Interviewer: The target is a BrnT family toxin from Pseudomonadota: MKIEYNQAKNQANIEERGLSFDDVVLLDWDTALIAQDMRSHDEQRFIALASLGGRLHVACYTWRGEVRRVISFRKANKREVAIYEKAINE

The starting nanobody is: EVQLVESGGGLVQAGGSLGLSCSASGLDFSYATNGWYRQAPGKQREFVARILDDGRTDYADTVKGRFTISRDNAKNTVYLQMNSLKPEDTAVYYCSSYEIFKPIYWGQGTLVTVSS

This is the structural model for those sequences.
């Protein structure tokens, strides 16, 4: 899997959340819940709910050819966990 | 069961004002992006206004400065204040509710007729 990102955004995410965008490649993509974010008008953005190290995370990205450009990366909140658990039990 | 119900449509003279509301049951607007769309006879449904879950708003260029969207999360209700109405604003107005990973919900629509 190939990713790219804004270096300053990644550095801020490391400082604020302790999470590097580089770790997006380590998500469990085989069990990820992925949808297009219809709030975005200017570009197609996607949101993935996926596990990393036993904890559900949220990655926001767009496509640059076959490369994922990572926009944000964080731990999932309780509402997102509930959405994910409902989806996998259906 | 999710339901969206619009109200406030009617007949109004050009230059007049009208307020629309949309109330929901079975979902929580505080997590949603809510929108207003309209469809004139023989035309495609078009975007009018939306309010995001964080409260930011967007408007179609044709309504900017005349229409205002707002939301009261405690009442689970979204509003559209329409001022300086024109005959071209005549349409059925639909409210919508969007949250990622969930279906988009639509109301049944309310008719707004602007006479010259």
């Amino acid at each position: 899997m190939k990713i790219e990102y804004n270096q300053a955004k990644n550095q801020a995410n490391i400082e604020e959340r302790g999470l590097s965008f580089d770790d997006v490649v380590l998500l469990d993509w085989d069990t990820a819940l992925i949808a297009q974010d219809m709030r975005s008008h200017d570009e197609q953005r996607f949101i993935a709910l996926a596990s990393l190290g036993g904890r559900l995370h949220v990655a926001c990205y767009t496509w640059r050819g076959e490369v994922r450009r990572v926009i944000s990366f964080r731990k999932a909140n309780k509402r997102e966990v509930a959405i994910y658990e409902k989806a996998i039990n259906e | 069961e999710v339901q969206l119900v619009e109200s406030g449509g009617g007949l109004v003279q050009a230059g007049g004002s009208l307020g629309l509301s949309c109330s929901a049951s079975g979902l929580d607007f505080s997590y949603a992006t809510n929108g207003w769309y309209r469809q004139a006879p023989g035309k495609q449904r078009e975007f009018v206004a939306r309010i995001l879950d964080d409260g930011r708003t967007d408007y179609a260029d044709t309504v900017k400065g005349r229409f205002t969207i707002s939301r009261d999360n405690a009442k689970n209700t979204v509003y559209l204040q329409m001022n300086s109405l024109k005959p071209e604003d005549t349409a059925v107005y639909y409210c919508s509710s969007y949250e990622i990973f969930k279906p988009i919900y639509w109301g049944q629509g309310t008719l707004v007729t602007v006479s010259s």

Designer: Every structure and outcome here is a computed prediction, not a measurement.

Interviewer: Numbering sequentially along each chain, how does I to P at binder position 100 affect the bound state?

Designer: It is predicted to be greatly destabilised. In CDR3, I100 rests against the target's A35, D37 and I47. The mutant has no reliable pose to explain the loss, and isoleucine stays.

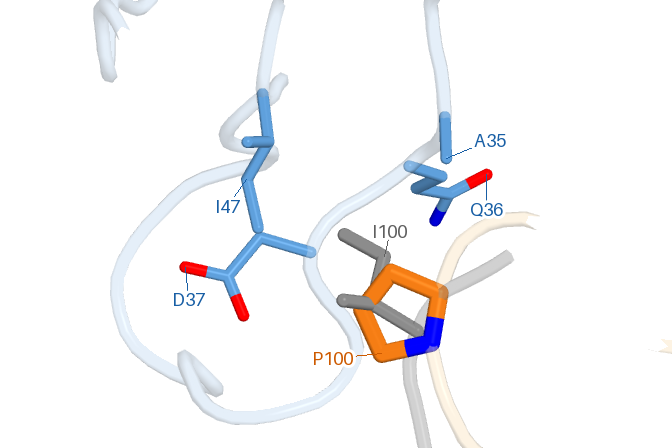
I to P at position 100 by target A35, D37 and I47, with the old side chain gray, the new orange and target residues blue. Only one of the repeated predictions is pictured each time, with dashes for its possible hydrogen bonds; the description keeps to bonds found in a majority of the models.

Interviewer: Could R to N at position 50 weaken the interaction?

Designer: Yes, weaker binding is predicted, so arginine stays. Both CDR2 residues hydrogen-bond to the target's R39 backbone and H41. Asparagine loses packing against H41, but binder T33, Y37 and I104 gain contacts, leaving the cause unclear.

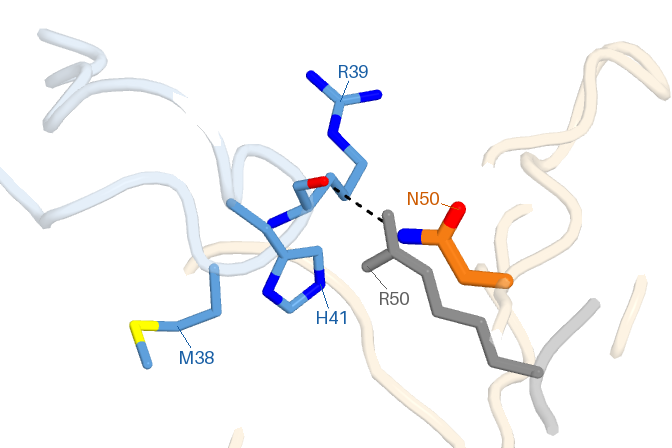
R to N at position 50 by target M38, R39 and H41.

Interviewer: Is R to Q at position 50 with K to L at position 102 better, worse or the same?

Designer: Better in the predictions, and both are kept. Glutamine preserves those hydrogen bonds, and binder T33 and Y37 now meet target R39 and H41, though binder D53 loses its salt bridge to R39. In CDR3, leucine removes a positive charge near target R79, plausibly easing repulsion. Neither edit can take sole credit.

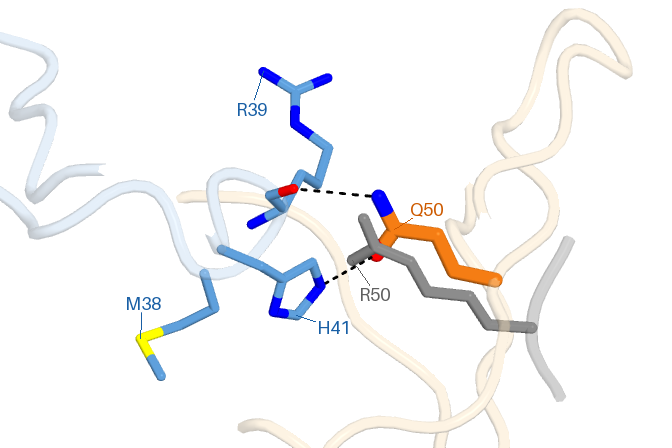
R to Q at position 50 by target M38, R39 and H41.

Interviewer: On this background, what does I to P at position 100 do to the bound state?

Designer: It is predicted to stabilise it, giving the best design so far. Proline retains target I47 and trades A35 for R39. Its ring restricts the backbone, perhaps in a way that suits the loop only alongside binder Q50, L102 or both.

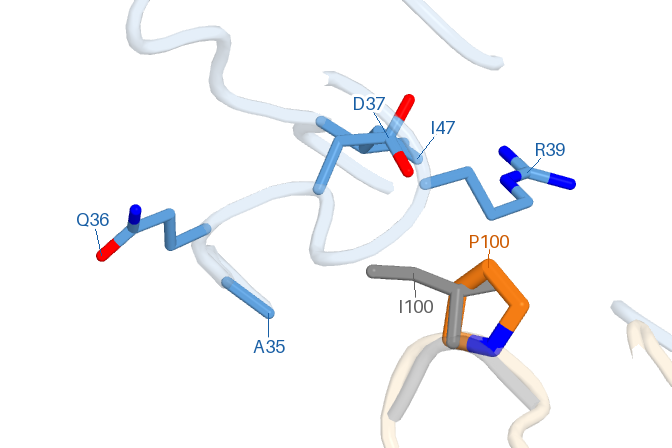
I to P at position 100 by target A35, R39 and I47.

Interviewer: Could T to S at position 33, Y to L at 98, P to L at 100 and L to Y at 102 weaken binding?

Designer: Yes, a large loss is predicted, so they are dropped. No dependable pose emerges. Leucine cannot reproduce Y98's side-chain hydrogen bonding, and Y98 bonds to the target backbone at Q36 and M38, but any of the four edits could contribute.

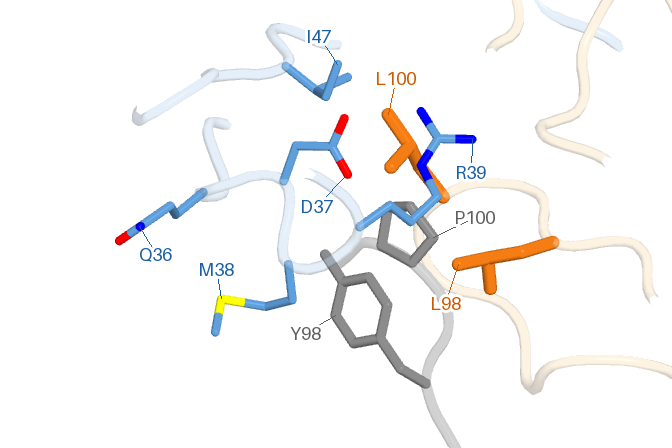
P to L at position 100 and Y to L at 98 by target Q36, M38, R39 and I47.

Interviewer: How does F to I at position 29 compare with the best design so far?

Designer: Predicted binding is about the same, and phenylalanine stays. Neither CDR1 side chain consistently touches the target.

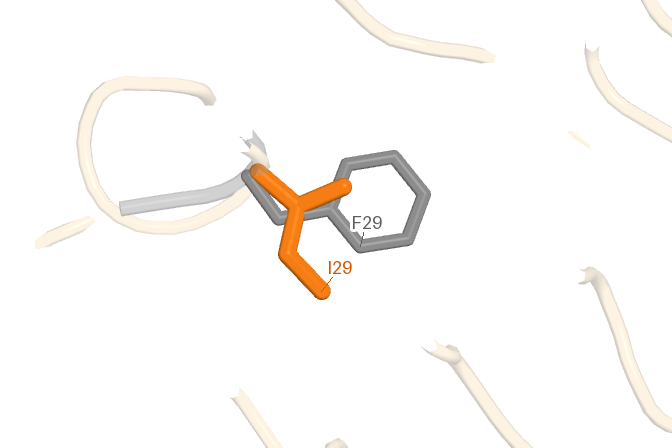
F to I at position 29, with no target residue close enough to draw.

Interviewer: What impact does I to H at position 104 have on the bound state?

Designer: It is essentially unaltered in the model, so isoleucine stays. I104 has no steady contact, and histidine only grazes target M38.

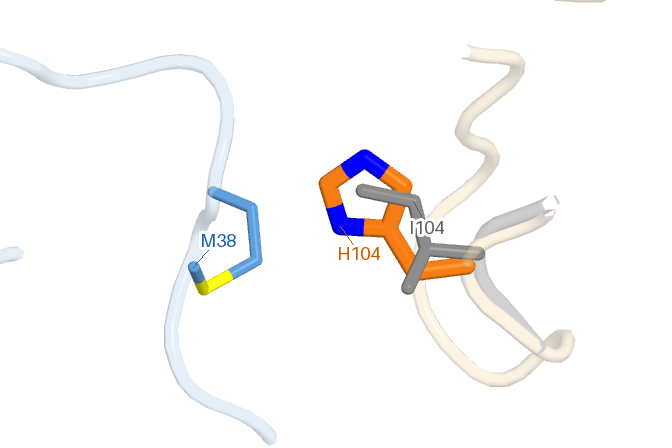
I to H at position 104 by target M38.

Interviewer: Might Y to I at position 31 with F to L at position 101 weaken the interaction?

Designer: Yes, severely, the predictions say, and neither is kept. In CDR1, Y31 lies against target R79, while F101 in CDR3 covers target L33, I34, A35, I47 and L49. Smaller side chains may cover these surfaces poorly, though the mutant has no trustworthy pose.

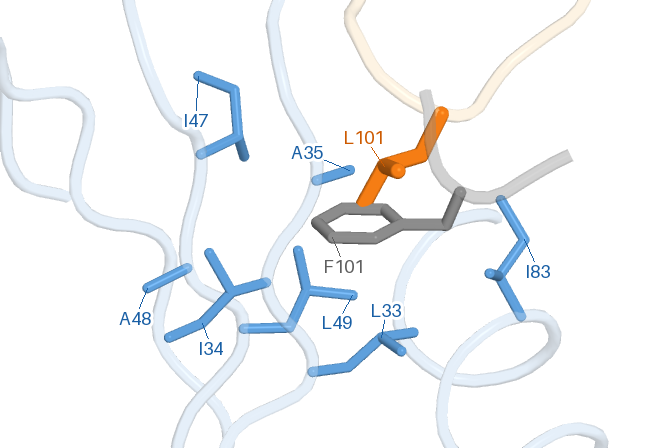
F to L at position 101 by target L33, I34, A35, I47 and L49.

Interviewer: Is D to S at position 54 better, worse or the same?

Designer: About the same, as modelled, and aspartate stays. This CDR2 position makes no lasting target contact, charged or not.

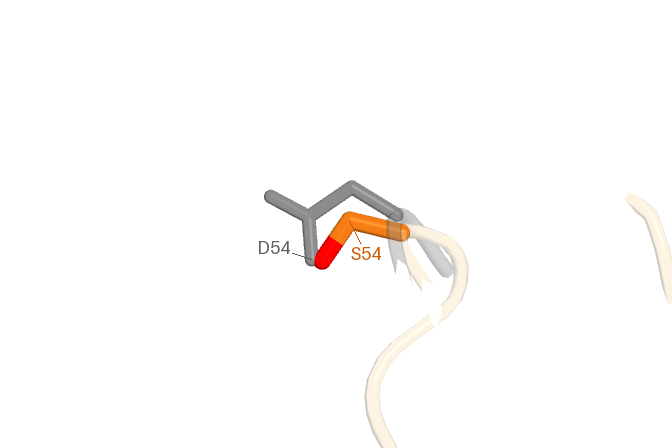
D to S at position 54, with no target residue close enough to draw.

Interviewer: How does the bound state respond to F to I at position 29, Q to R at 50, R to K at 56 and P to I at 100?

Designer: Strong destabilisation is predicted, so all are dropped. Positions 29 and 56 remain without steady contacts. Binder positions 33 and 100 lose their packing against target R39, and binder Y37 leaves target H41, which suggests the reversions at 50 and 100 matter most.

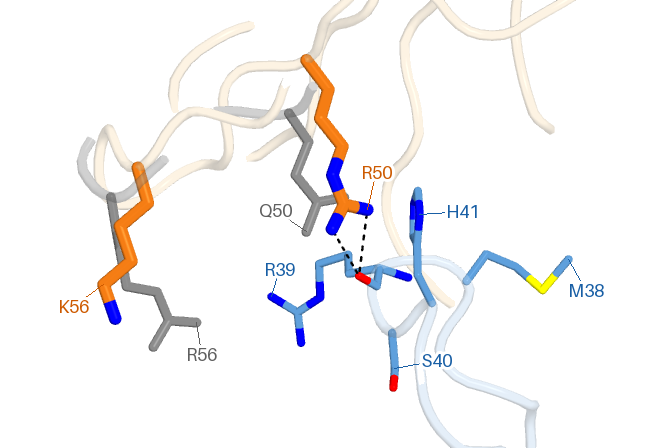
Q to R at position 50 and R to K at 56, with target M38, R39 and H41.

Interviewer: Could Q to H at position 50 with F to M at position 101 weaken binding?

Designer: Yes, it is expected to be far weaker, and neither is kept. Histidine only brushes target R39 and H41, losing glutamine's hydrogen bonds, and binder P100 also leaves R39. Methionine still covers the hydrophobic patch, so the lost bonds are a plausible but unisolated cause.

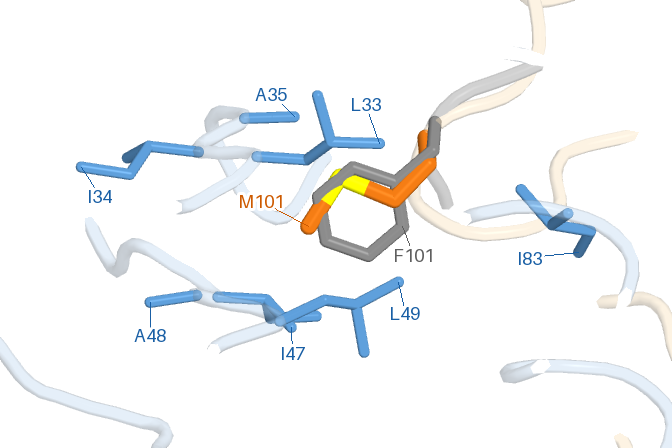
F to M at position 101 by target L33, I47, L49 and I83.

Interviewer: Is the mutant with F to I at position 29, A to Q at 32, D to S at 54 and I to H at 104 better, worse or the same?

Designer: Better, by prediction, and all four carry forward. Q32 in CDR1 gains a faint contact with target R79, as H104 does with target M38, while 29 and 54 have no steady partners. The edits at 29, 54 and 104 are individually neutral, pointing to Q32 or a combined effect, but such light contacts explain little.

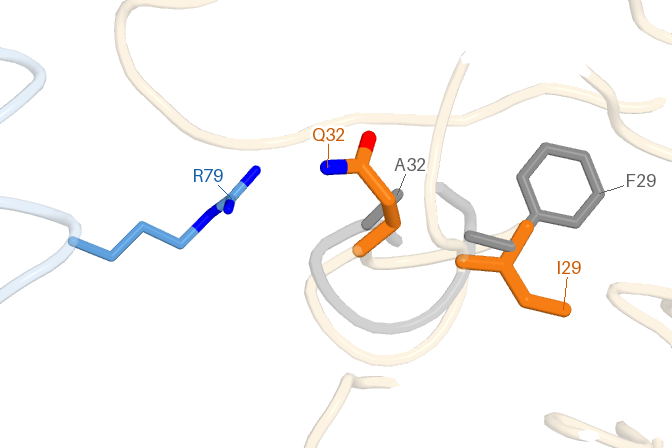
A to Q at position 32 and F to I at 29, with target R79.

Interviewer: What happens to the bound state with Q to S at position 32, T to S at 33, Q to R at 50 and P to I at 100?

Designer: It is greatly destabilised in the model, so none stays. S32 loses target R79, S33 hardly reaches target R39, and I100 leaves R39. R50 bonds to the target's M38 backbone instead of R39 and H41, and framework Y37 and F47 lose H41. New R39 contacts from binder L52 and D53 apparently cannot compensate.

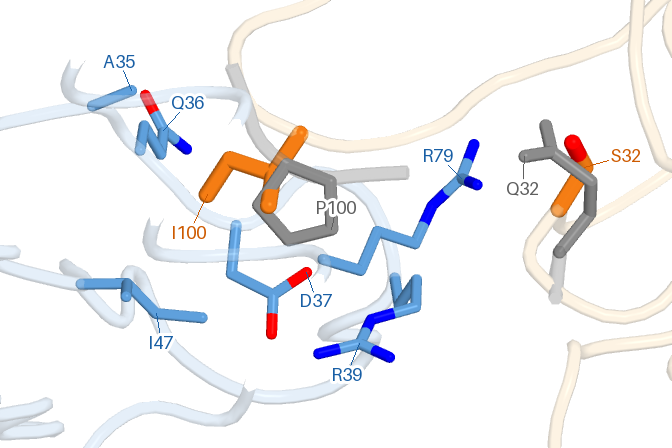
P to I at position 100 and Q to S at 32 by target R39, I47 and R79.

Interviewer: Could T to L at position 33, Q to V at 50, P to A at 100 and F to L at 101 weaken the interaction?

Designer: Yes, predicted binding falls sharply, and they are discarded. The original residues engage target R39, H41 and the hydrophobic patch, and valine's side chain cannot hydrogen-bond. Without a credible pose, the blame cannot be divided.

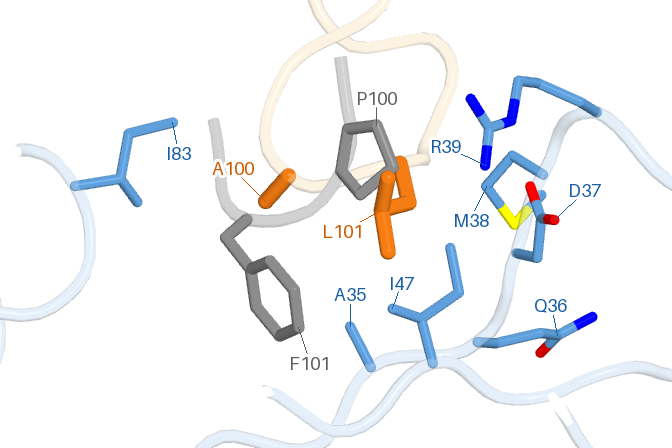
F to L at position 101 and P to A at 100, laid onto the earlier pose by target A35, R39 and I47.

Interviewer: How does T to P at position 33 with H to K at position 104 compare with the best design so far?

Designer: Far worse in the predictions, with no settled pose, so both are dropped. T33 rests on target R39, whereas H104 only skims target M38. Proline might distort the backbone, but lysine's charge could also matter.

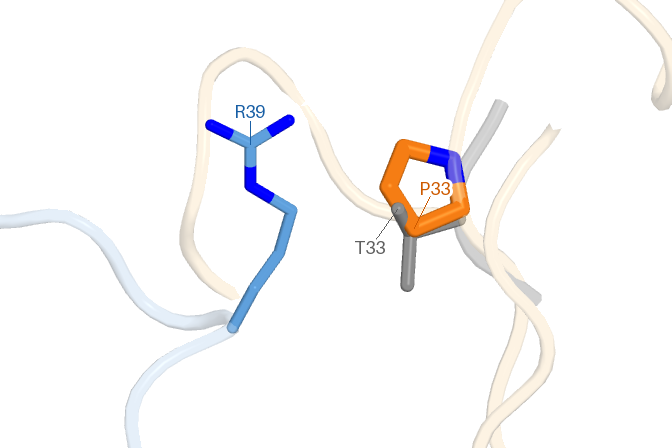
T to P at position 33, laid onto the earlier pose by target R39.

Interviewer: How do Y to D at position 31 and P to W at position 100 affect the bound state?

Designer: They are predicted to destabilise it greatly, and neither stays. Aspartate replaces packing on target R79 with a salt bridge and a backbone hydrogen bond. Tryptophan keeps target R39 and I47 and hydrogen-bonds to target E80. However, binder E99 loses its R79 packing and sits near the similarly negative E80, which may outweigh those gains.

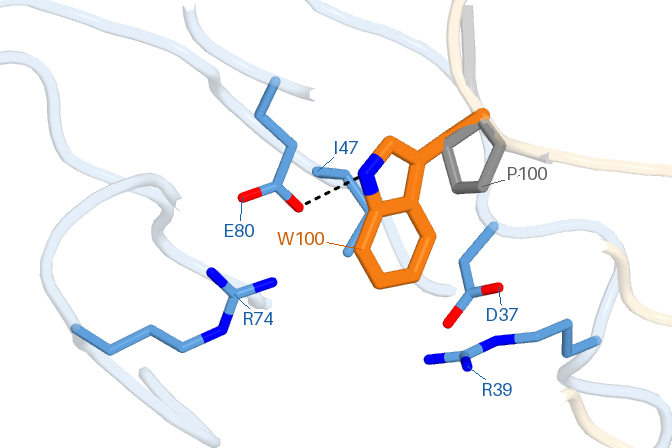
P to W at position 100 by target R39, I47 and E80.

Interviewer: Could F to S at position 101 weaken binding?

Designer: Yes, a large loss is predicted, so phenylalanine stays. The mutant cannot be placed reliably. Small, polar serine presumably leaves the hydrophobic surface around target L33, I47 and L49 uncovered.

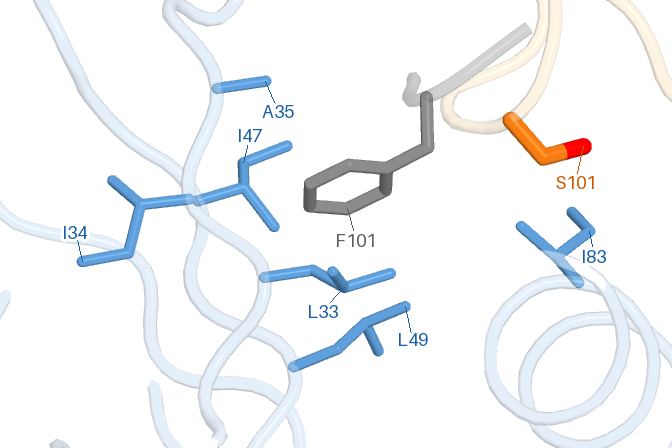
F to S at position 101, laid onto the earlier pose by target L33, I47 and L49.

Interviewer: Which design is best overall?

Designer: This one: EVQLVESGGGLVQAGGSLGLSCSASGLDISYQTNGWYRQAPGKQREFVAQILDSGRTDYADTVKGRFTISRDNAKNTVYLQMNSLKPEDTAVYYCSSYEPFLPHYWGQGTLVTVSS

It differs from the start by carrying I29, Q32, Q50, S54, P100, L102 and H104, and is predicted to bind far better, with a confidently modelled interface.

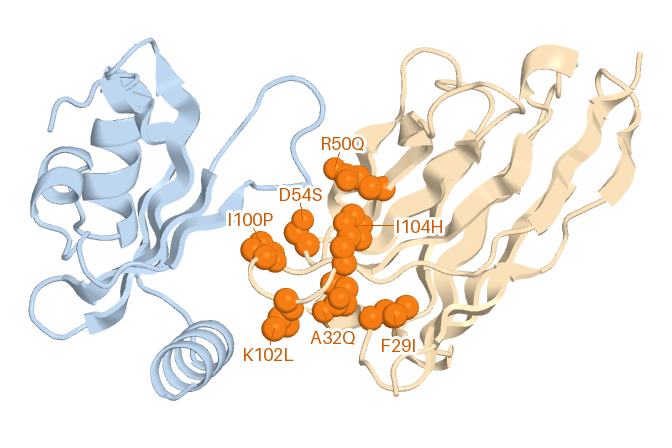
The final complex, with the target pale blue, the binder pale orange and side chains that differ from the start as orange spheres.

Interviewer: What does this target want from a binder?

Designer: The predictions favor a large hydrophobic side chain, F101, on the target strands bearing L33, I34, A35, I47 and L49. Along the target's loop, they favor Y98 hydrogen-bonding to the Q36 and M38 backbone, and a neutral amide, Q50, bonding to the R39 backbone and H41. Binder T33 and P100 rest against R39, and the framework aromatics Y37 and F47 against H41. Proline at 100 helps only in the background carrying Q50 and L102.

Near target R79, they favor aromatic Y31 and acidic E99, with uncharged L102 reaching target I83. Binder positions 29, 54 and 104 tolerate the single edits tried. The predictions argue against a small polar residue at 101 and, less directly, against losing the hydrogen bonds at 50 and 98 or placing like charges beside target R79 or E80.